Mutating an antibody against an archaeal TATA-box-binding protein

The target is TATA-box-binding protein from Hadesarchaea archaeon, possibly a single domain of it: MVVSVTYEGTKFNLEKLATIDGTRYDSENFPGVVYKSELPRAAFLIFSSGKMNCVGVKSIEDAKLAIKRLTRKLRPAW

The starting antibody Fv, numbered sequentially along each chain, is: VH: EVHLQQSGPELVKPGASVKMSCKTSGYDFLEYSMHWMKQSHGKSLEWIGGIYPIDGYGTYNQKFKVRATLTVGRSSSTAYMDLRSLTSEDSAVYYCVRGELFGDWGFDVWGAGTTVTVSS VL: DIVLTQSPGSLTVSLGQRATISCRASESKKNGWGNDVHWYQQKPGQSPKLLIYRASKLAFGIPARFNGSGSGTDFALTINPVEADDVATYFCQQSYNFIETFGGGTKLEIK

Predicted starting complex, target first:
Amino acid sequence: MVVSVTYEGTKFNLEKLATIDGTRYDSENFPGVVYKSELPRAAFLIFSSGKMNCVGVKSIEDAKLAIKRLTRKLRPAW
Amino acid sequence: EVHLQQSGPELVKPGASVKMSCKTSGYDFLEYSMHWMKQSHGKSLEWIGGIYPIDGYGTYNQKFKVRATLTVGRSSSTAYMDLRSLTSEDSAVYYCVRGELFGDWGFDVWGAGTTVTVSS
Amino acid sequence: DIVLTQSPGSLTVSLGQRATISCRASESKKNGWGNDVHWYQQKPGQSPKLLIYRASKLAFGIPARFNGSGSGTDFALTINPVEADDVATYFCQQSYNFIETFGGGTKLEIK
């Protein structure tokens, strides 16, 4: 399943986000930061515009949990 | 059932362009990435590039970046590859392939392939 | 960029024996990402088919006689016992920093 979230009025600092464990960022190849979660299984495509796409989740409950955990990890670099 | 329907074979002259299509069914087109692979006769697979339909951004093998363009039609659940300036080295079978998180979780569904023959 | 080196290039075994195919990655470390290898089977005239994903997990409908192993830079596909239906070319694949790489392939034949 796929879930899209947009944080209006927010811009992500992708360079700062890329310092967090579990992220992958190479602006030459892809314009967003990719964050991979194993439990629950999910991945996030995070763009500087404040847009975020959650992919690869099995349920809405897993998506909510994965977003909650990601938000806590991103807070220092928000 | 998940299915990737590729467009038919192409016979073209050197210098031409081709645009191939890959119509998907049986799954959420926006959830998975779509990739294109080249396989010359008797050779290994070569990744050309991939695209996530939800954002529309393409990633490319540097070897193909100048000559290949990946696009999607989200409403038609169809992926496209435009390959330009063809030479005899481009004669191959081209596969569209579904990936999960780009290729990090593997390529689980493959199209039947589109054969391109570049002949003088 | 990652280079995947498969060995051997071809392999001939008897029915009922074990076949082992190696795949070695030139690099292993990513920032928080694993270096899992995936394995594909391609029979003559057919599209490739996913056999093993994330080094060791069986894809849907794949028999348990296919087994994947390894970590870091060294990965292997084992087929035990080899059956007549296993005549094919096998490829490993890895994703590294948004770039996808395939090994050169290993052709399995039965004598």

All structures and binding effects here come from computation, not experiment.

1. What do VH Y57F + VH L101W + VL S95A do to the starting design? Result: The predicted effect is negative. VH F57 keeps the tyrosine's contacts with target F30, P31 and F47, while VL A95 loses a faint touch on target R24. In CDR-H3, VH W101 still meets target A43 but trades K36 for V55, and neighboring VH W105 leaves A43. VL W33 also loses its hydrogen bond to the target G22 backbone. The bulky new ring may crowd the loop. The start remains the working design.

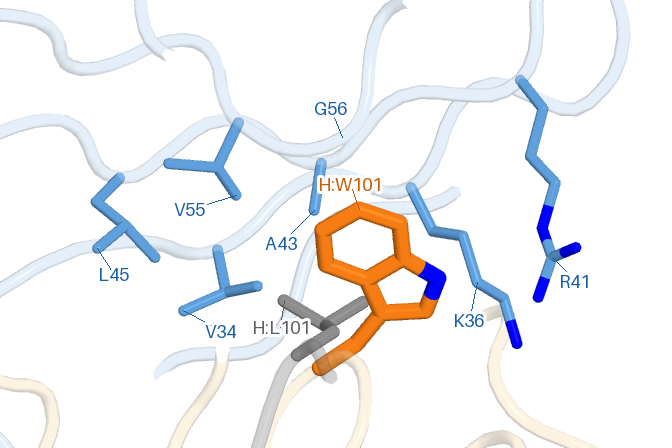
VH L101W near target K36, A43 and V55, with the old side chain gray, the new one orange and target residues blue. Each close-up shows one of several predicted models, with close polar atoms joined by dashes; the text follows the consensus of the predictions, so the two can differ.

2. How does VH I54V + VH G103E fare? Result: It is a poorer predicted binder and is dropped. In CDR-H2, the shorter VH V54 keeps target N53 but no longer reaches V2. VH E103 adds a charge to CDR-H3 yet only grazes target R24. Some contacts appear elsewhere, but VH L101 loses target K36 and VH F102 loses target F30. Replacing a flexible glycine may disturb CDR-H3.

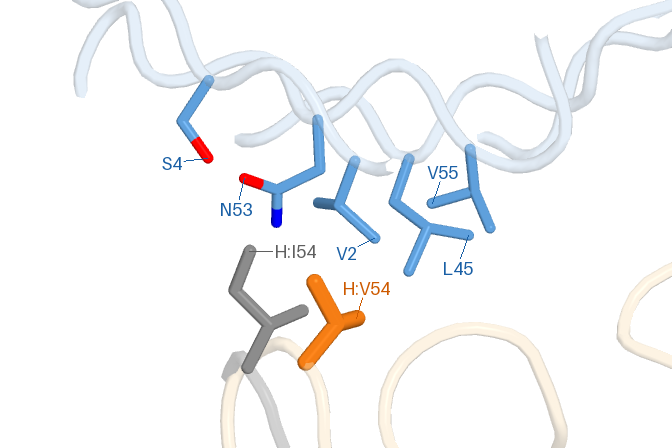
VH I54V beside target V2, N53 and V55.

3. What follows from VH Y57M + VH E100D + VL G32Q? Result: Predicted binding falls sharply, and the start is kept. The model cannot place this variant reliably. Beforehand, VH Y57 lies against target F30, P31 and F47, VH E100 forms a salt bridge with target R41, and VL G32 has no stable contact. A shorter acid might miss R41, but the cause cannot be singled out.

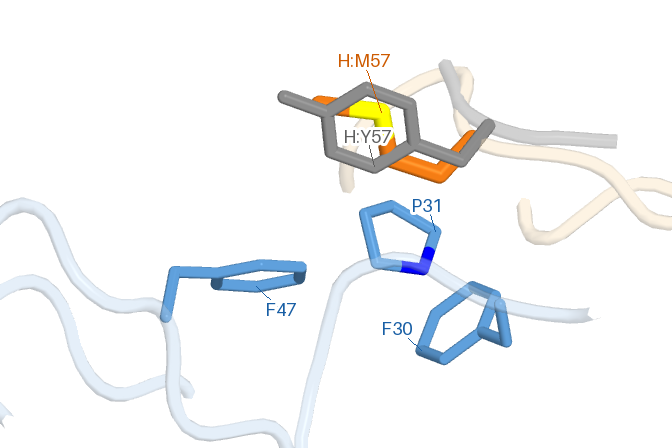
VH Y57M with target F30, P31 and F47.

4. What is the effect of VH L101P + VL F98H? Result: The pair comes out far behind in the prediction and is discarded. No dependable binding mode emerges. VL F98, in CDR-L3, normally covers target R24, Y25, D26, N29, F30 and V34, a broad patch that a smaller, polar histidine may fill poorly. Proline removes the VH leucine that rests on target K36 and A43, and could also distort CDR-H3.

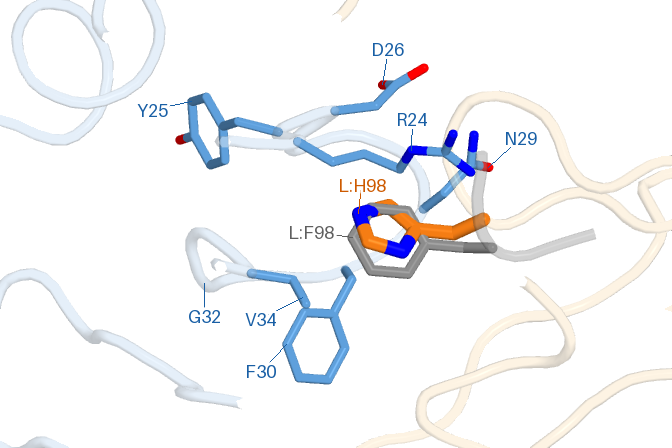
VL F98H among target R24, Y25, D26, N29, F30 and V34.

5. How does VH I54V + VH D55Y + VH L101I compare with the start? Result: It is a far better predicted binder and becomes the working design. The antibody shifts on the target. Where VH D55 sets a charge against target F47, Y55 meets both F30 and F47, plausibly a better match for these aromatic rings. VH V54 adds target V55 to its contacts with V2 and N53, while VH I101 keeps target A43 and releases K36. VH T59 gains a hydrogen bond to the target N29 backbone. The gain comes even though VH Y57 leaves target F47 and VH E100 loses its salt bridge to target R41.

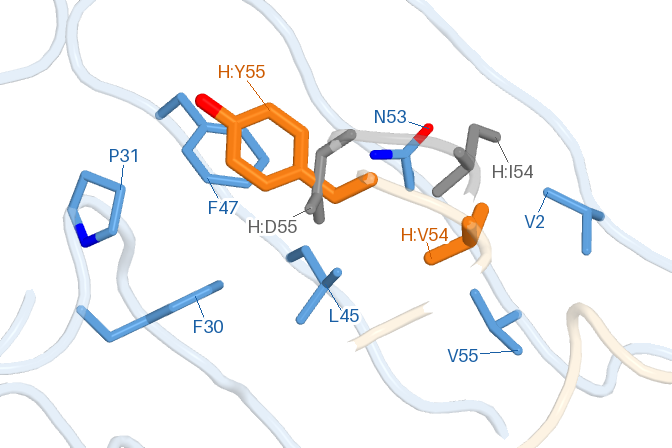
VH D55Y and VH I54V with target V2, F30, F47, N53 and V55.

6. What happens with VH D104I + VL G32S? Result: The predicted effect is strongly negative, so design 5 stays. The variant has no trustworthy placement. In the working design, VH D104 forms salt bridges with target R24 and K36, which isoleucine cannot do. VL G32, in CDR-L1, makes a backbone hydrogen bond to target R24, and a side chain there might upset the geometry. Either change could be responsible.

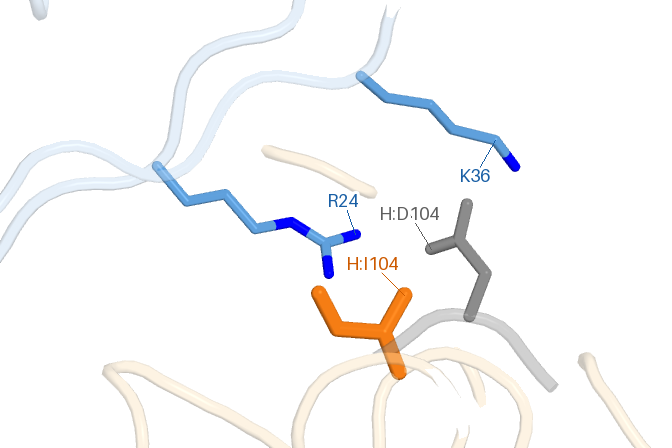
VH D104I near target R24 and K36, laid onto the earlier design's pose.

7. Where does VH Y52R + VL N97I leave predicted binding? Result: It is greatly diminished, and neither mutation is kept. Again the complex cannot be modelled with confidence. VH Y52, in CDR-H2, rests on target F30 and L45, a nonpolar surface that probably suits arginine poorly. VL N97, in CDR-L3, hydrogen bonds to target D26 and, through backbone, to N29. Isoleucine has no polar group to offer D26.

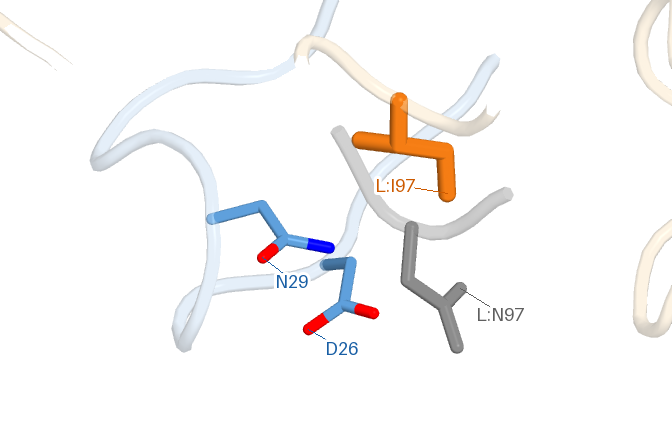
VL N97I beside target D26 and N29.

8. What do VH V54I + VH I101L do? Result: They are predicted to diminish binding greatly, and design 5 stands. These reversions leave VH D55Y as the only change from the start, so the tyrosine alone does not account for the earlier gain. VH I54 loses target V55. VH L101 regains target K36, but adjacent VH F102 loses target G22, R24 and Y35, and a restored salt bridge between VL R54 and target E38 does not compensate. Isoleucine, which branches close to the backbone, may help position VH F102, although the two reversions are not separated.

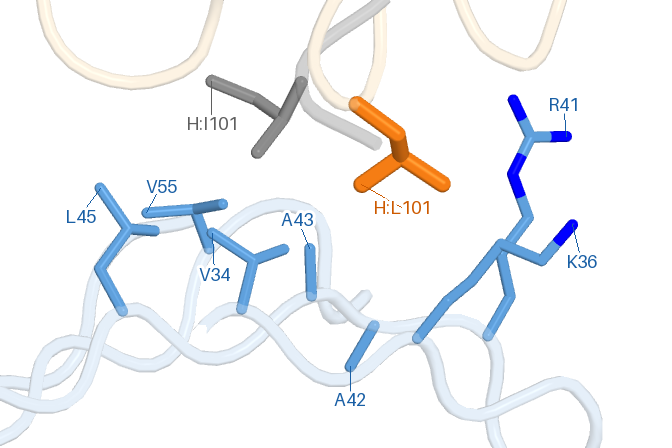
VH I101L near target V34, K36, A43 and L45.

9. How does VH I101T + VH F102L + VL N97D perform? Result: It is a much poorer predicted binder and is set aside. No convincing complex is found. Threonine puts a hydroxyl where VH I101 meets nonpolar target A43. Leucine removes the ring of VH F102, a residue that spans target G22, R24, V34, Y35 and K36. VL D97 would face target D26 with a like charge, plausibly turning a hydrogen bond into repulsion.

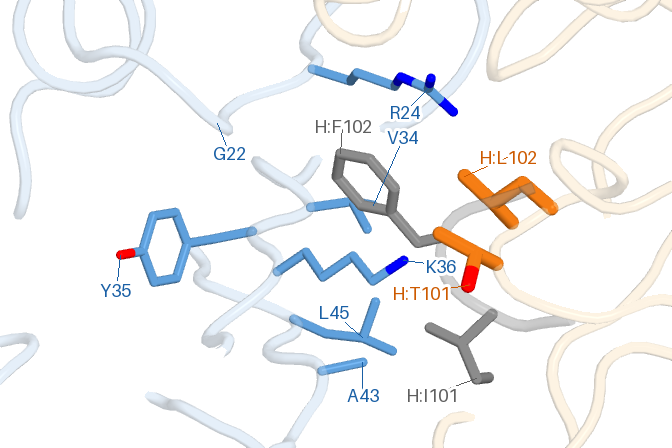
VH F102L and VH I101T with target R24, V34, Y35, K36 and A43, laid onto the earlier design's pose.

10. What comes of VH Y57G + VH D104E? Result: The pair is predicted to boost binding, and this becomes the working design. VH G57 gives up the tyrosine's packing against target F30 and P31 and only brushes F30, so that ring appears dispensable in this pose. The longer VH E104 drops the salt bridge to target R24 but keeps the one to K36 and now lies against that lysine. Meanwhile VH G103 gains a backbone hydrogen bond to target R24. This rearrangement may explain the gain, but neither mutation is tested alone.

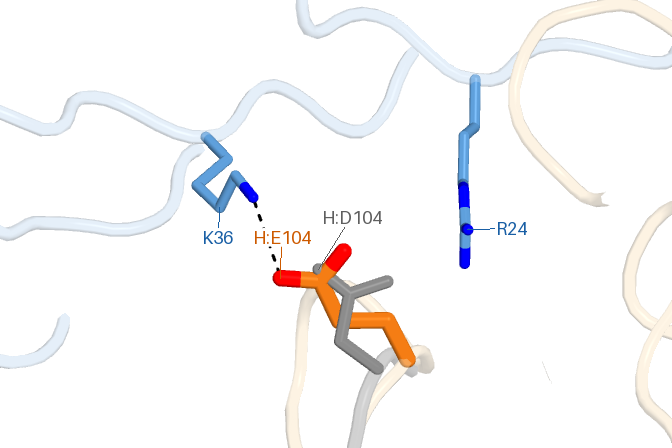
VH D104E with target R24 and K36.

11. What is the outcome of VH Y52D + VH G58D + VH F102Y? Result: The design lands far behind in the prediction, leaving design 10 in place. Its position on the target is unresolved. VH D52 would bring a charge to target F30 and L45, and VH D58 adds another where glycine skims target N29 and F30. VH Y102 needs room for a hydroxyl in the site around target V34 and Y35. Any of these could be costly.

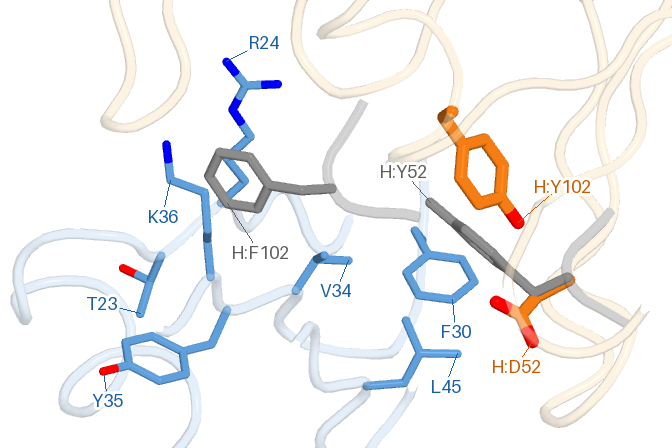
VH F102Y and VH Y52D with target R24, F30, V34, Y35 and L45, laid onto the earlier design's pose.

12. How do VH E104Q + VL G32Y affect the working design? Result: Their predicted effect is strongly negative, and they are not carried forward. Neutral VH Q104 reduces the salt bridge with target K36 to a hydrogen bond. VL Y32 finds target D21 and G22 but loses the glycine's backbone hydrogen bond to R24, and VH G103 loses its own bond to that arginine. The new packing apparently cannot replace these polar interactions.

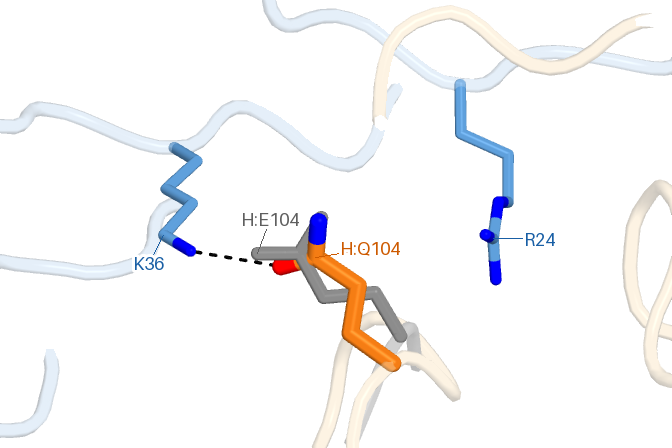
VH E104Q beside target R24 and K36.

13. What about VH Y52F + VL D36Y + VL I99Y? Result: This is a poorer predicted binder, so design 10 is retained. VH F52 still covers target F30 and L45, and VL Y99 meets target N29 as isoleucine does. The clearest change is in CDR-L1, where VL Y36 merely rests against target R24 instead of forming the aspartate's salt bridge. That lost charge pair is the likeliest cause.

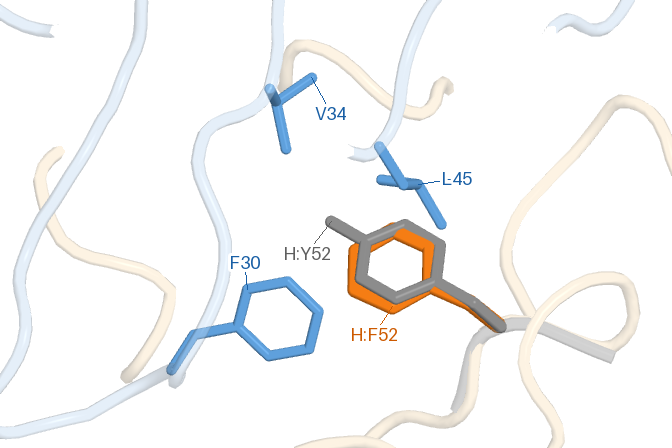
VH Y52F with target F30, V34 and L45.

14. How does VH D28E + VH L30F + VH F102L fare? Result: It comes out behind in the prediction and is dropped. The CDR-H1 mutations change little: VH E28 loses a faint touch on target M1, and VH F30 skims target V2 and V55 as leucine does. VH L102 keeps target K36 and the backbone bond to R24 and adds A43, but stops packing against G22, R24, V34 and Y35. VH G103 and VL D36 also lose their bonds to target R24, suggesting that the phenylalanine ring helps organize this site.

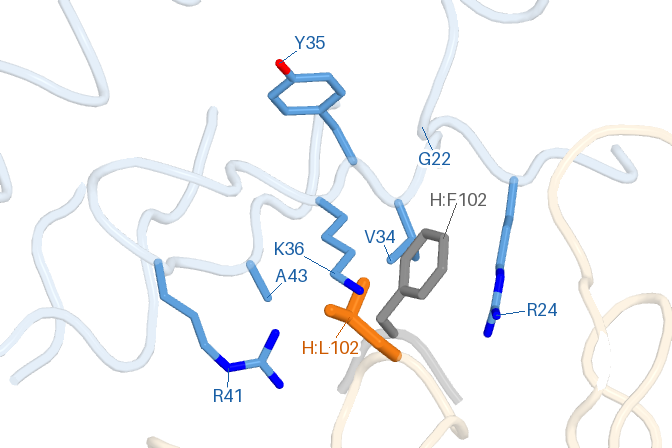
VH F102L among target G22, R24, V34, Y35, K36 and A43.

15. What do VH Y55F + VH T59N do in CDR-H2? Result: They are predicted to diminish binding, and the working design is unchanged. VH F55 keeps target F30 and F47 and adds P31. VH N59 still touches target N29 but loses the threonine's hydrogen bond to its backbone, while VH E31 loses target V55. The missing hydrogen bond may matter, though a role for the tyrosine hydroxyl cannot be excluded.

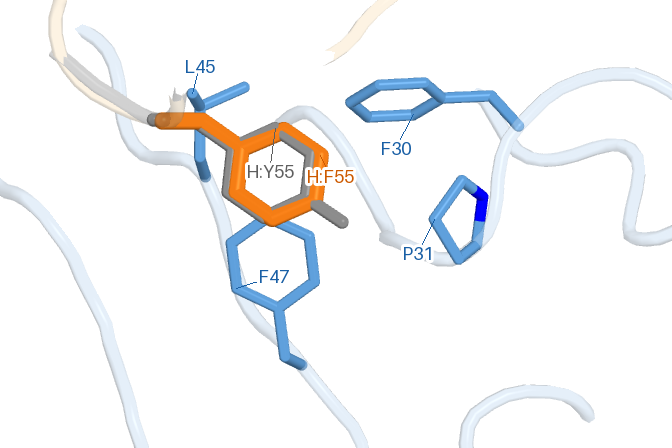
VH Y55F with target F30, P31 and F47.

Design 10 is the best overall, a far better predicted binder than the start, with a confidently modelled interface. It carries VH I54V + D55Y + Y57G + L101I + D104E and an unchanged VL: VH: EVHLQQSGPELVKPGASVKMSCKTSGYDFLEYSMHWMKQSHGKSLEWIGGIYPVYGGGTYNQKFKVRATLTVGRSSSTAYMDLRSLTSEDSAVYYCVRGEIFGEWGFDVWGAGTTVTVSS VL: DIVLTQSPGSLTVSLGQRATISCRASESKKNGWGNDVHWYQQKPGQSPKLLIYRASKLAFGIPARFNGSGSGTDFALTINPVEADDVATYFCQQSYNFIETFGGGTKLEIK

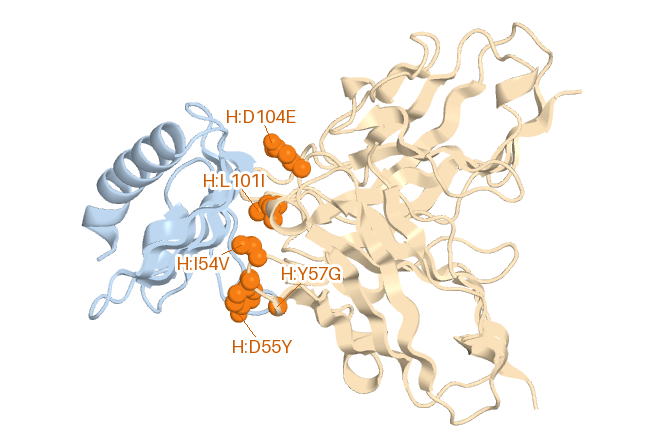
The whole final complex, with the target pale blue, the binder pale orange and side chains that differ from the start as orange spheres.

Against the target's strands and the neighboring loop residue F30, the predictions favor aromatic and compact nonpolar side chains. VH Y52 and Y55 cover target F30, L45 and F47, VH V54 meets target N53 and V55, and VH I101 sits on target A43 and L45. Phenylalanines at VH 102 and VL 98 make the broadest contacts, both reaching target R24 and V34. VH 57 needs no side chain in this setting.

Around that core, the predictions favor acids for the target's basic residues: VH E104 for K36 and VL D36 for R24, with the glycines at VH 103 and VL 32 adding backbone hydrogen bonds to R24. VL N97 and VH T59 supply neutral hydrogen-bonding groups for target D26 and N29. The predictions disfavor charge at VH 52, loss of either acid, replacement of either phenylalanine, and side chains at VL 32 or VH 103. Because mutations are always tested in groups, these preferences for individual positions remain inferences.